# Side-chain variants of a minibinder against a PTS EIIB protein

The target is a PTS EIIB type-3 domain-containing protein from Lachnospiraceae. Its binding site combines loops, nearby helices and part of a strand, and faces two helices and the connecting loop of an 87-residue minibinder.

Target sequence: MKRIVLICMSGLSTNLLVNKMKRTAKERGIEAEICAMSELAFTRYEKPTDVLLLGPQVSFRLEEMKQKLCPAGVRVALIEPENFARMDAEAVLQQAMEA

Starting binder: GAQQLLRQARDFYREVLDRAARKPVKVRNLADSFFFIAGDYRDVVNAEASGETRRRHRELKELVDRGASSAELLAGARRLVRALEAE

Computed backbone of the complex, before any changes:
């Protein structure tokens, strides 16, 4: 079971992407728990996280998040901007699973 | 409503500016942030914002599109925030 969190500042497009990722994972038999939340909500989120994906709007936080979370065993990656813009859930899920 | 969305846009650009003021941000990451923030708020800016805000929004997007420097991107974002503050 891989635990994937997407960090966003706007809920609508990220919720759509997460729902597509969940459907793709189910169709492919991939064991993943996928959710989206704000950075503030993540500071209070106490479940183990394997992969933190940043939406491109929050690219400016990438290095800071890596410094905070990589020592705790969390892989931090930026969602490739083209994949986000296209809502390519399969590609984004593949980014998450390649850790 | 529209005013709440414009305030959200203002605050989002302020967050980027505040972070960049503490420590340099890679130009690619600034550009990606500004590109997608501008995309998220394009419709409300075009439909509801003042002419000055629309001009500054377009100006920042043009800076991103032409690969402007970090200094140019940040200056464009500061001008946009000032316009949004006047909304």
């Amino acid at each position: 079971m891989k635990r994937i969190v997407l960090i966003c500042m706007s809920g609508l497009s990220t919720n759509l992407l997460v729902n597509k990722m969940k459907r793709t994972a189910k169709e492919r038999g991939i064991e993943a728990e996928i959710c989206a939340m704000s950075e503030l909500a993540f500071t209070r989120y106490e479940k183990p996280t394997d992969v933190l994906l940043l939406g491109p709007q929050v690219s400016f936080r990438l290095e800071e998040m890596k410094q905070k979370l990589c020592p705790a065993g969390v892989r931090v990656a930026l969602i490739e901007p083209e994949n986000f813009a296209r809502m390519d859930a399969e590609a984004v899920l593949q980014q998450a699973m390649e850790a | 409503g529209a005013q709440q969305l414009l305030r959200q846009a203002r605050d989002f650009y302020r967050e980027v500016l505040d972070r960049a003021a503490r420590k340099p941000v890679k130009v690619r990451n600034l550009a990606d942030s500004f590109f997608f923030i501008a995309g998220d708020y394009r419709d409300v800016v075009n439909a509801e914002a003042s002419g000055e805000t629309r001009r500054r929004h377009r100006e920042l997007k043009e800076l991103v599109d032409r690969g402007a420097s970090s200094a140019e991107l940040l200056a464009g974002a500061r001008r946009l925030v000032r316009a949004l503050e006047a909304e």

All structures and binding changes here are computed, not measured, and reflect how a model rates each variant's interface. Each variant carries one mutation and is compared with the parent, the best design so far.

## The surface around target Phe60

If V25L is engineered into the binder's loop, the target is predicted to find it a far looser partner. Leucine lies against target Phe60, as valine does, but binder Lys26 loses its salt bridge to target Glu63, and binder Ser33 its hydrogen bond to the backbone of target Ser59. The longer side chain may nudge its neighbors out of place. Val25 stays.

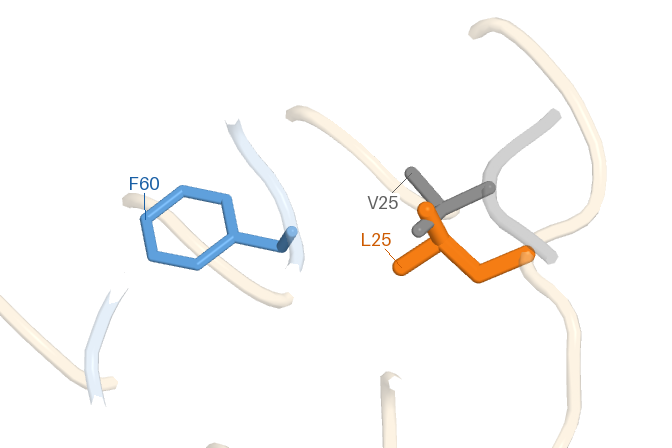
V25L beside target Phe60, with the old side chain in gray, the new one in orange and the target's residues in blue. Each close-up shows one of several predicted models, with close polar atoms joined by dashes; the text follows the consensus of the predictions, so the two can differ.

As for S33H, in helix 2, the binder ends up binding far worse in the model. Ser33 touches target Phe60 and hydrogen-bonds to the target backbone at Gln57, Ser59 and Phe60. With histidine, the binder cannot be placed reliably. A ring probably does not fit where a small hydroxyl sits so close to the main chain, and Ser33 is retained.

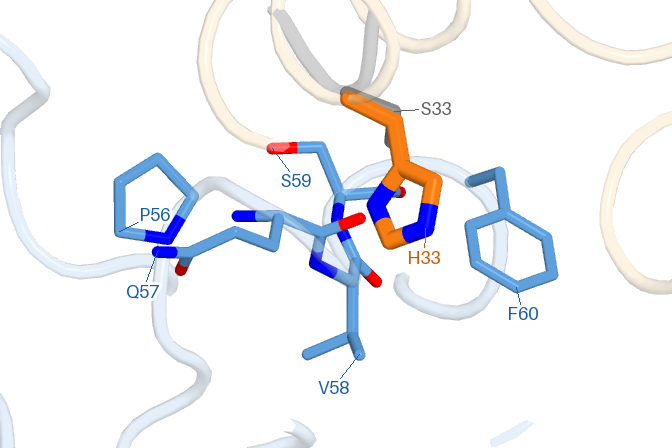
S33H laid onto the parent's pose, with target residues Pro56 through Phe60.

The E15R variant, altered in helix 1, is predicted to bind about as strongly as the parent. Glu15 contacts target Phe60 and forms a salt bridge with target Arg61. Arginine keeps Phe60, reaches target Met9 and pairs with target Glu39, but brings its positive charge near Arg61. The gains and the repulsion may cancel, and Glu15 remains.

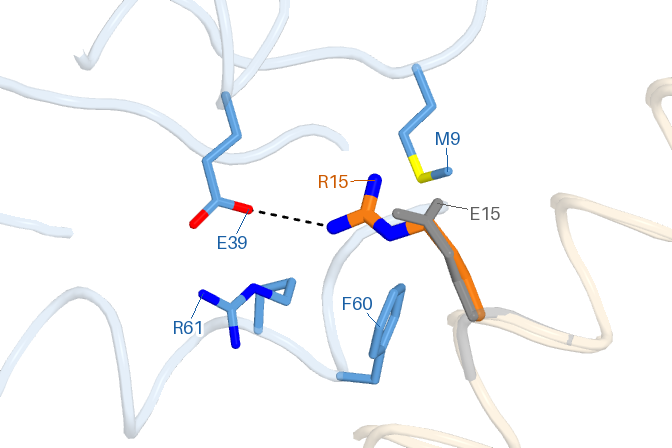
E15R with target Met9, Glu39, Phe60 and Arg61.

With N29M in helix 2, the binder is expected to be a much looser partner for the target. Asn29 rests against target Ser59, whereas the methionine variant yields no trustworthy arrangement. A long, nonpolar chain may suit this polar spot poorly. The parent keeps Asn29.

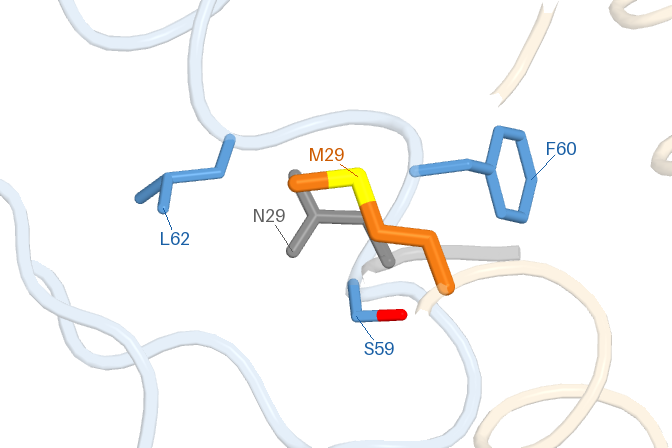
N29M with target Ser59, Phe60 and Leu62.

## Either side of target Gln57

As for F12N, in helix 1, predicted binding ends up better. Phe12 contacts target Met9, Gln57 and Val58; asparagine keeps only Met9, which binder Glu15 and Ile37 now also reach. Removing the bulky ring may let the neighbors settle against these target loops. F12N is carried forward.

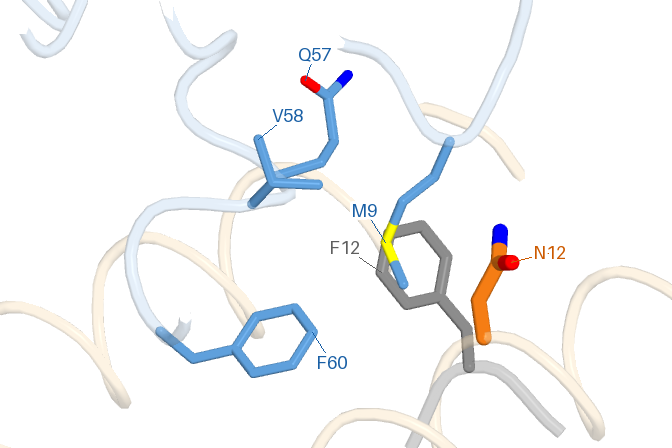
F12N with target Met9, Gln57, Val58 and Phe60.

The F36I variant is computed to bind far less strongly than the parent. From helix 2, Phe36 spans target Pro56 and Gln57 and the helical patch around target Pro81 and Phe84. Isoleucine leaves the binder's placement uncertain, presumably because a shorter, branched chain cannot cover the same surface as a flat ring. Phe36 stays.

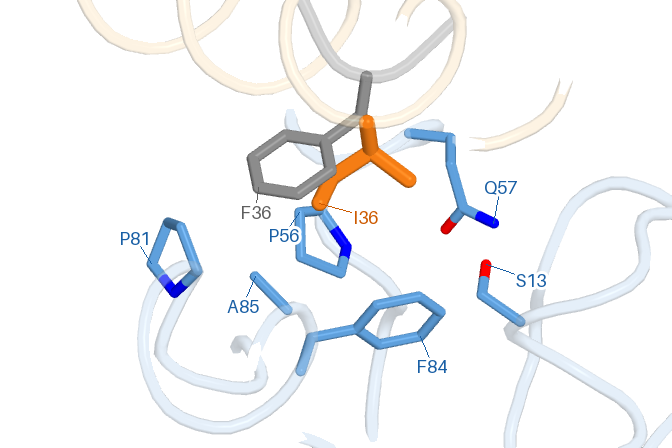
F36I with target Ser13, Pro56, Gln57, Pro81, Phe84 and Ala85.

## Binder helix 1 along target Phe60, Arg61 and Glu64

If R19F is introduced, the target is predicted to find the binder a tighter partner. Arg19 touches target Phe60 and pairs with target Glu64, but sits near the positive target Arg61. Phenylalanine lies against all of these, binder Lys23 picks up a salt bridge to Glu64, and binder Arg22 is no longer close to Arg61. Broader packing and less repulsion plausibly both help. This variant becomes the parent.

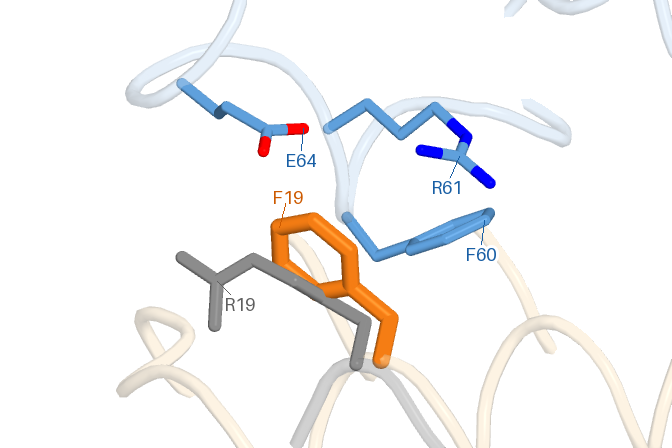
R19F with target Phe60, Arg61 and Glu64.

With E15V, the binder ends up binding worse in the model. Valine preserves contact with target Met9 and Phe60 but gives up the salt bridge to target Arg61. Since arginine is tolerated here, the cost may lie in having no charge at all between target Arg61 and Glu39. Glu15 is kept.

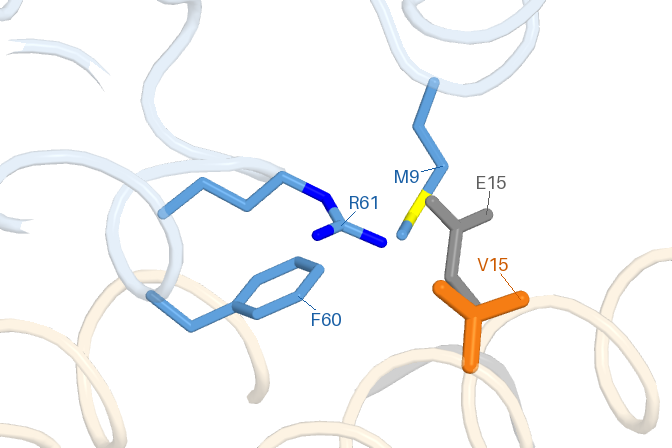
E15V with target Met9, Phe60 and Arg61.

The F19M variant is expected to bind less strongly than the parent. Methionine holds on to target Phe60 but loses the ring's contacts with target Arg61 and Glu64, and binder Arg22 again approaches Arg61. Hydrophobicity alone seems not to replace a broad aromatic face, so Phe19 stays.

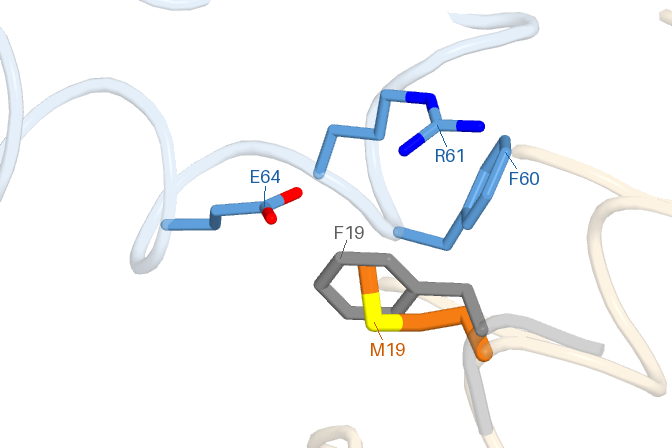
F19M with target Phe60, Arg61 and Glu64.

Building in V16N gives the target a far looser partner, by prediction. Val16 sits against the ring of target Phe60, and with asparagine the model finds no dependable binding geometry. Burying an amide there probably sacrifices hydrogen bonds to water without replacing them. Val16 remains.

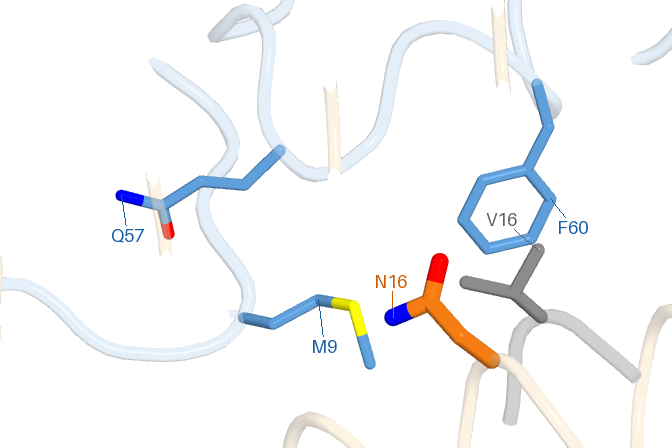
V16N with target Met9, Gln57 and Phe60.

As for E15W, modelled binding ends up worse. Tryptophan keeps target Met9 and Phe60 and spreads onto target Glu39, Val58 and Arg61. However, the salt bridge to Arg61 disappears, as does that between binder Lys23 and target Glu64. The added packing apparently fails to repay the lost charge pairing, and the mutation is dropped.

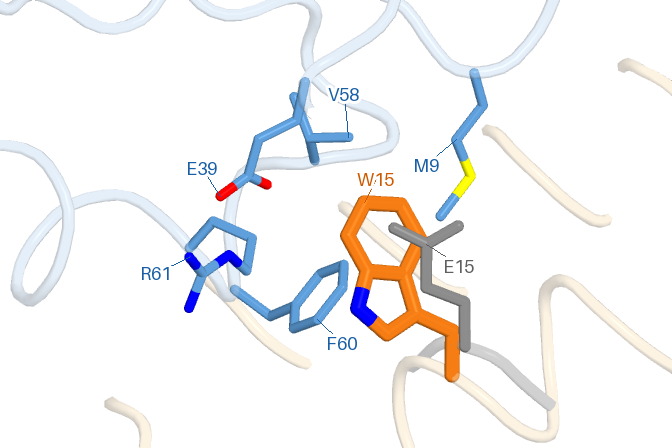
E15W with target Met9, Glu39, Val58, Phe60 and Arg61.

The F19Y variant is predicted to bind about as strongly as the parent. Tyrosine covers target Phe60, Arg61 and Glu64 just as phenylalanine does, and adds a hydrogen bond to Glu64. The ring seems to be what matters, perhaps because the new bond merely replaces one to water. Phe19 is retained.

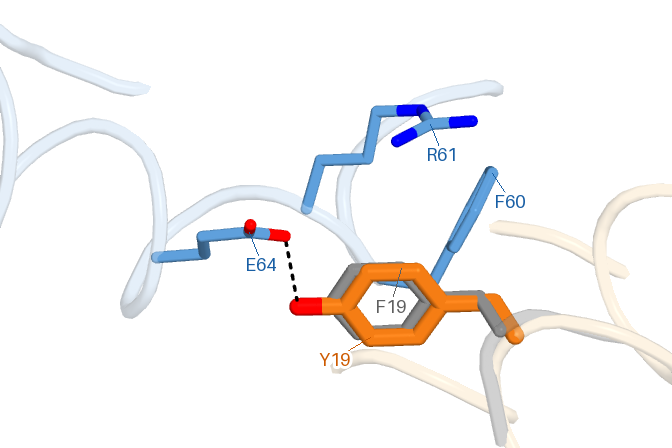
F19Y with target Phe60, Arg61 and Glu64.

## Binder helix 2 near target Ser59

If D32R is engineered into the binder, the target is expected to find it a tighter partner. Asp32 only grazes target Pro56, Ser59 and Pro81. Arginine lies along target Pro56, Ser59 and Leu78 and hydrogen-bonds to Ser59. Its length likely closes a gap that aspartate cannot span. D32R joins the parent.

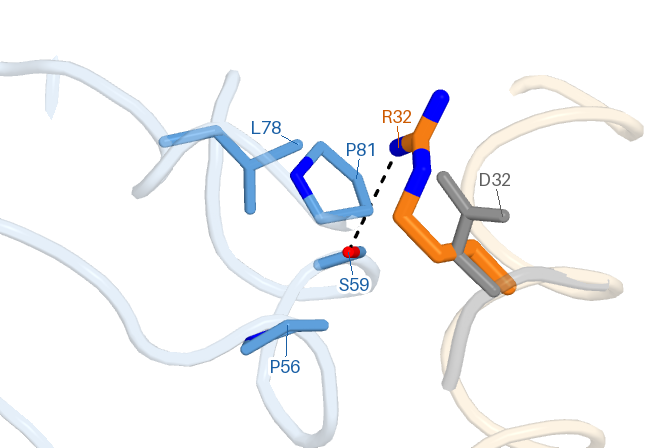
D32R with target Pro56, Ser59, Leu78 and Pro81.

With N29T, predicted binding ends up far worse. Threonine keeps the contact with target Ser59 and adds target Phe60, but among several shifts elsewhere, binder Phe19 loses target Arg61 and Glu64. Branching near the backbone may tilt the binder, although the contacts do not fully explain so large a drop. Asn29 stays.

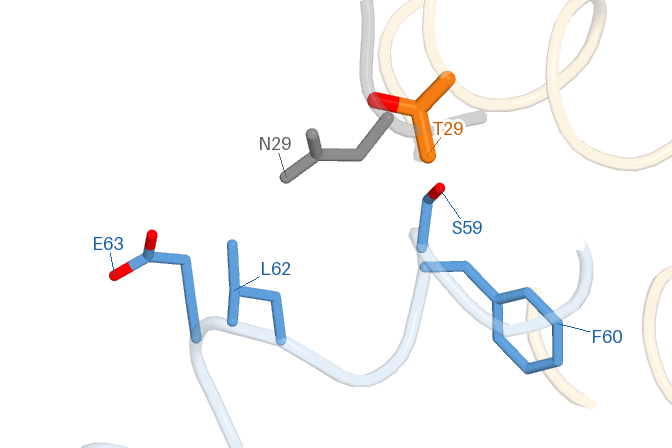
N29T with target Ser59, Phe60, Leu62 and Glu63.

## The charged edge of the site

The K23D variant, altered in the loop, is computed to bind less strongly than the parent. Lys23 forms a salt bridge with target Glu64, while aspartate makes no lasting contact with the target. Binder Val25 also slips off target Phe60, and new hydrogen bonds from binder Lys26 and Asn29 do not appear to compensate. Reversing the charge near Glu64 is the likely cause, and Lys23 is kept.

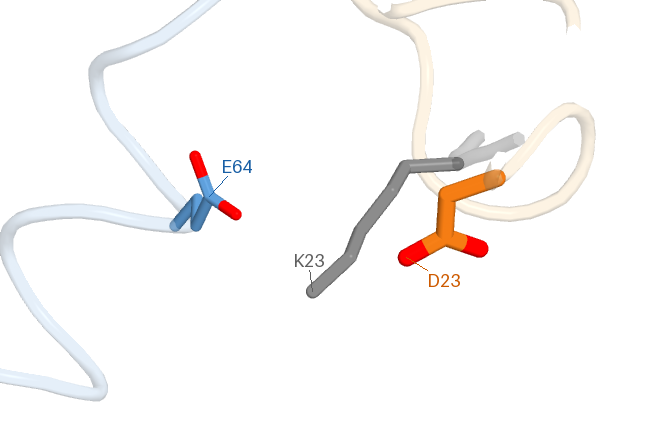
K23D with target Glu64.

If E15D is introduced in helix 1, the target is predicted to find the binder an essentially unchanged partner. The shorter aspartate loses target Met9 and Phe60 but preserves the salt bridge to target Arg61. Together with the other variants here, this suggests that carrying a charge matters more than packing. The parent keeps Glu15.

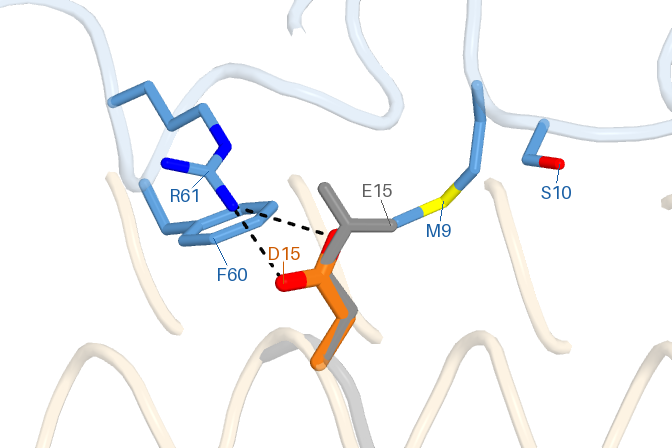
E15D with target Met9, Ser10, Phe60 and Arg61.

## Between target Met9 and Gln57

As for I37N, in helix 2, the binder ends up binding far worse in the model. Ile37 nestles against target Met9 and Gln57, and the asparagine variant cannot be positioned with confidence. A polar amide is probably a poor substitute for nonpolar bulk between these loops. Ile37 remains.

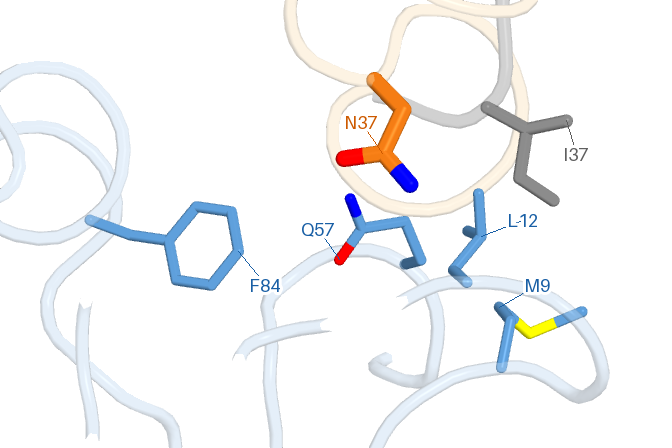
I37N laid onto the parent's pose, with target Met9, Leu12, Gln57 and Phe84.

## The whole interface

The best design of the series carries F12N, R19F and D32R. It is predicted to bind far better than the starting binder, and its interface is modelled with confidence.

Final binder: GAQQLLRQARDNYREVLDFAARKPVKVRNLARSFFFIAGDYRDVVNAEASGETRRRHRELKELVDRGASSAELLAGARRLVRALEAE

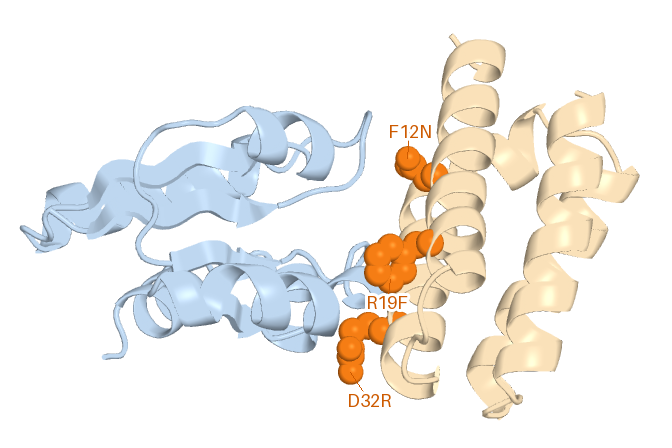
The final complex, with the target in pale blue, the binder in pale orange and the side chains that differ from the start as orange spheres.

The predictions favor a closely fitted core around target Pro56 through Phe60. On the binder, this means compact nonpolar Val16 and Val25 against target Phe60, a small hydroxyl at Ser33 for the target backbone, and the short amide of Asn29 beside target Ser59. It also means an aromatic Phe36 reaching target Pro81 and Phe84, and a hydrophobic Ile37 against target Met9 and Gln57. Every replacement tried at these positions sharply lowers predicted binding, even valine to leucine.

Around that core, the model prefers asparagine to phenylalanine at binder position 12, a charged residue at 15, an aromatic ring at 19, lysine at 23 facing target Glu64, and a long arginine at 32 reaching target Ser59 and Leu78. The predictions argue against extra bulk at binder positions 25 and 33, a longer or branched chain at 29, loss of the ring at 19 or 36, polar amides at 16 and 37, hydrophobic residues at 15, and a negative charge at 23.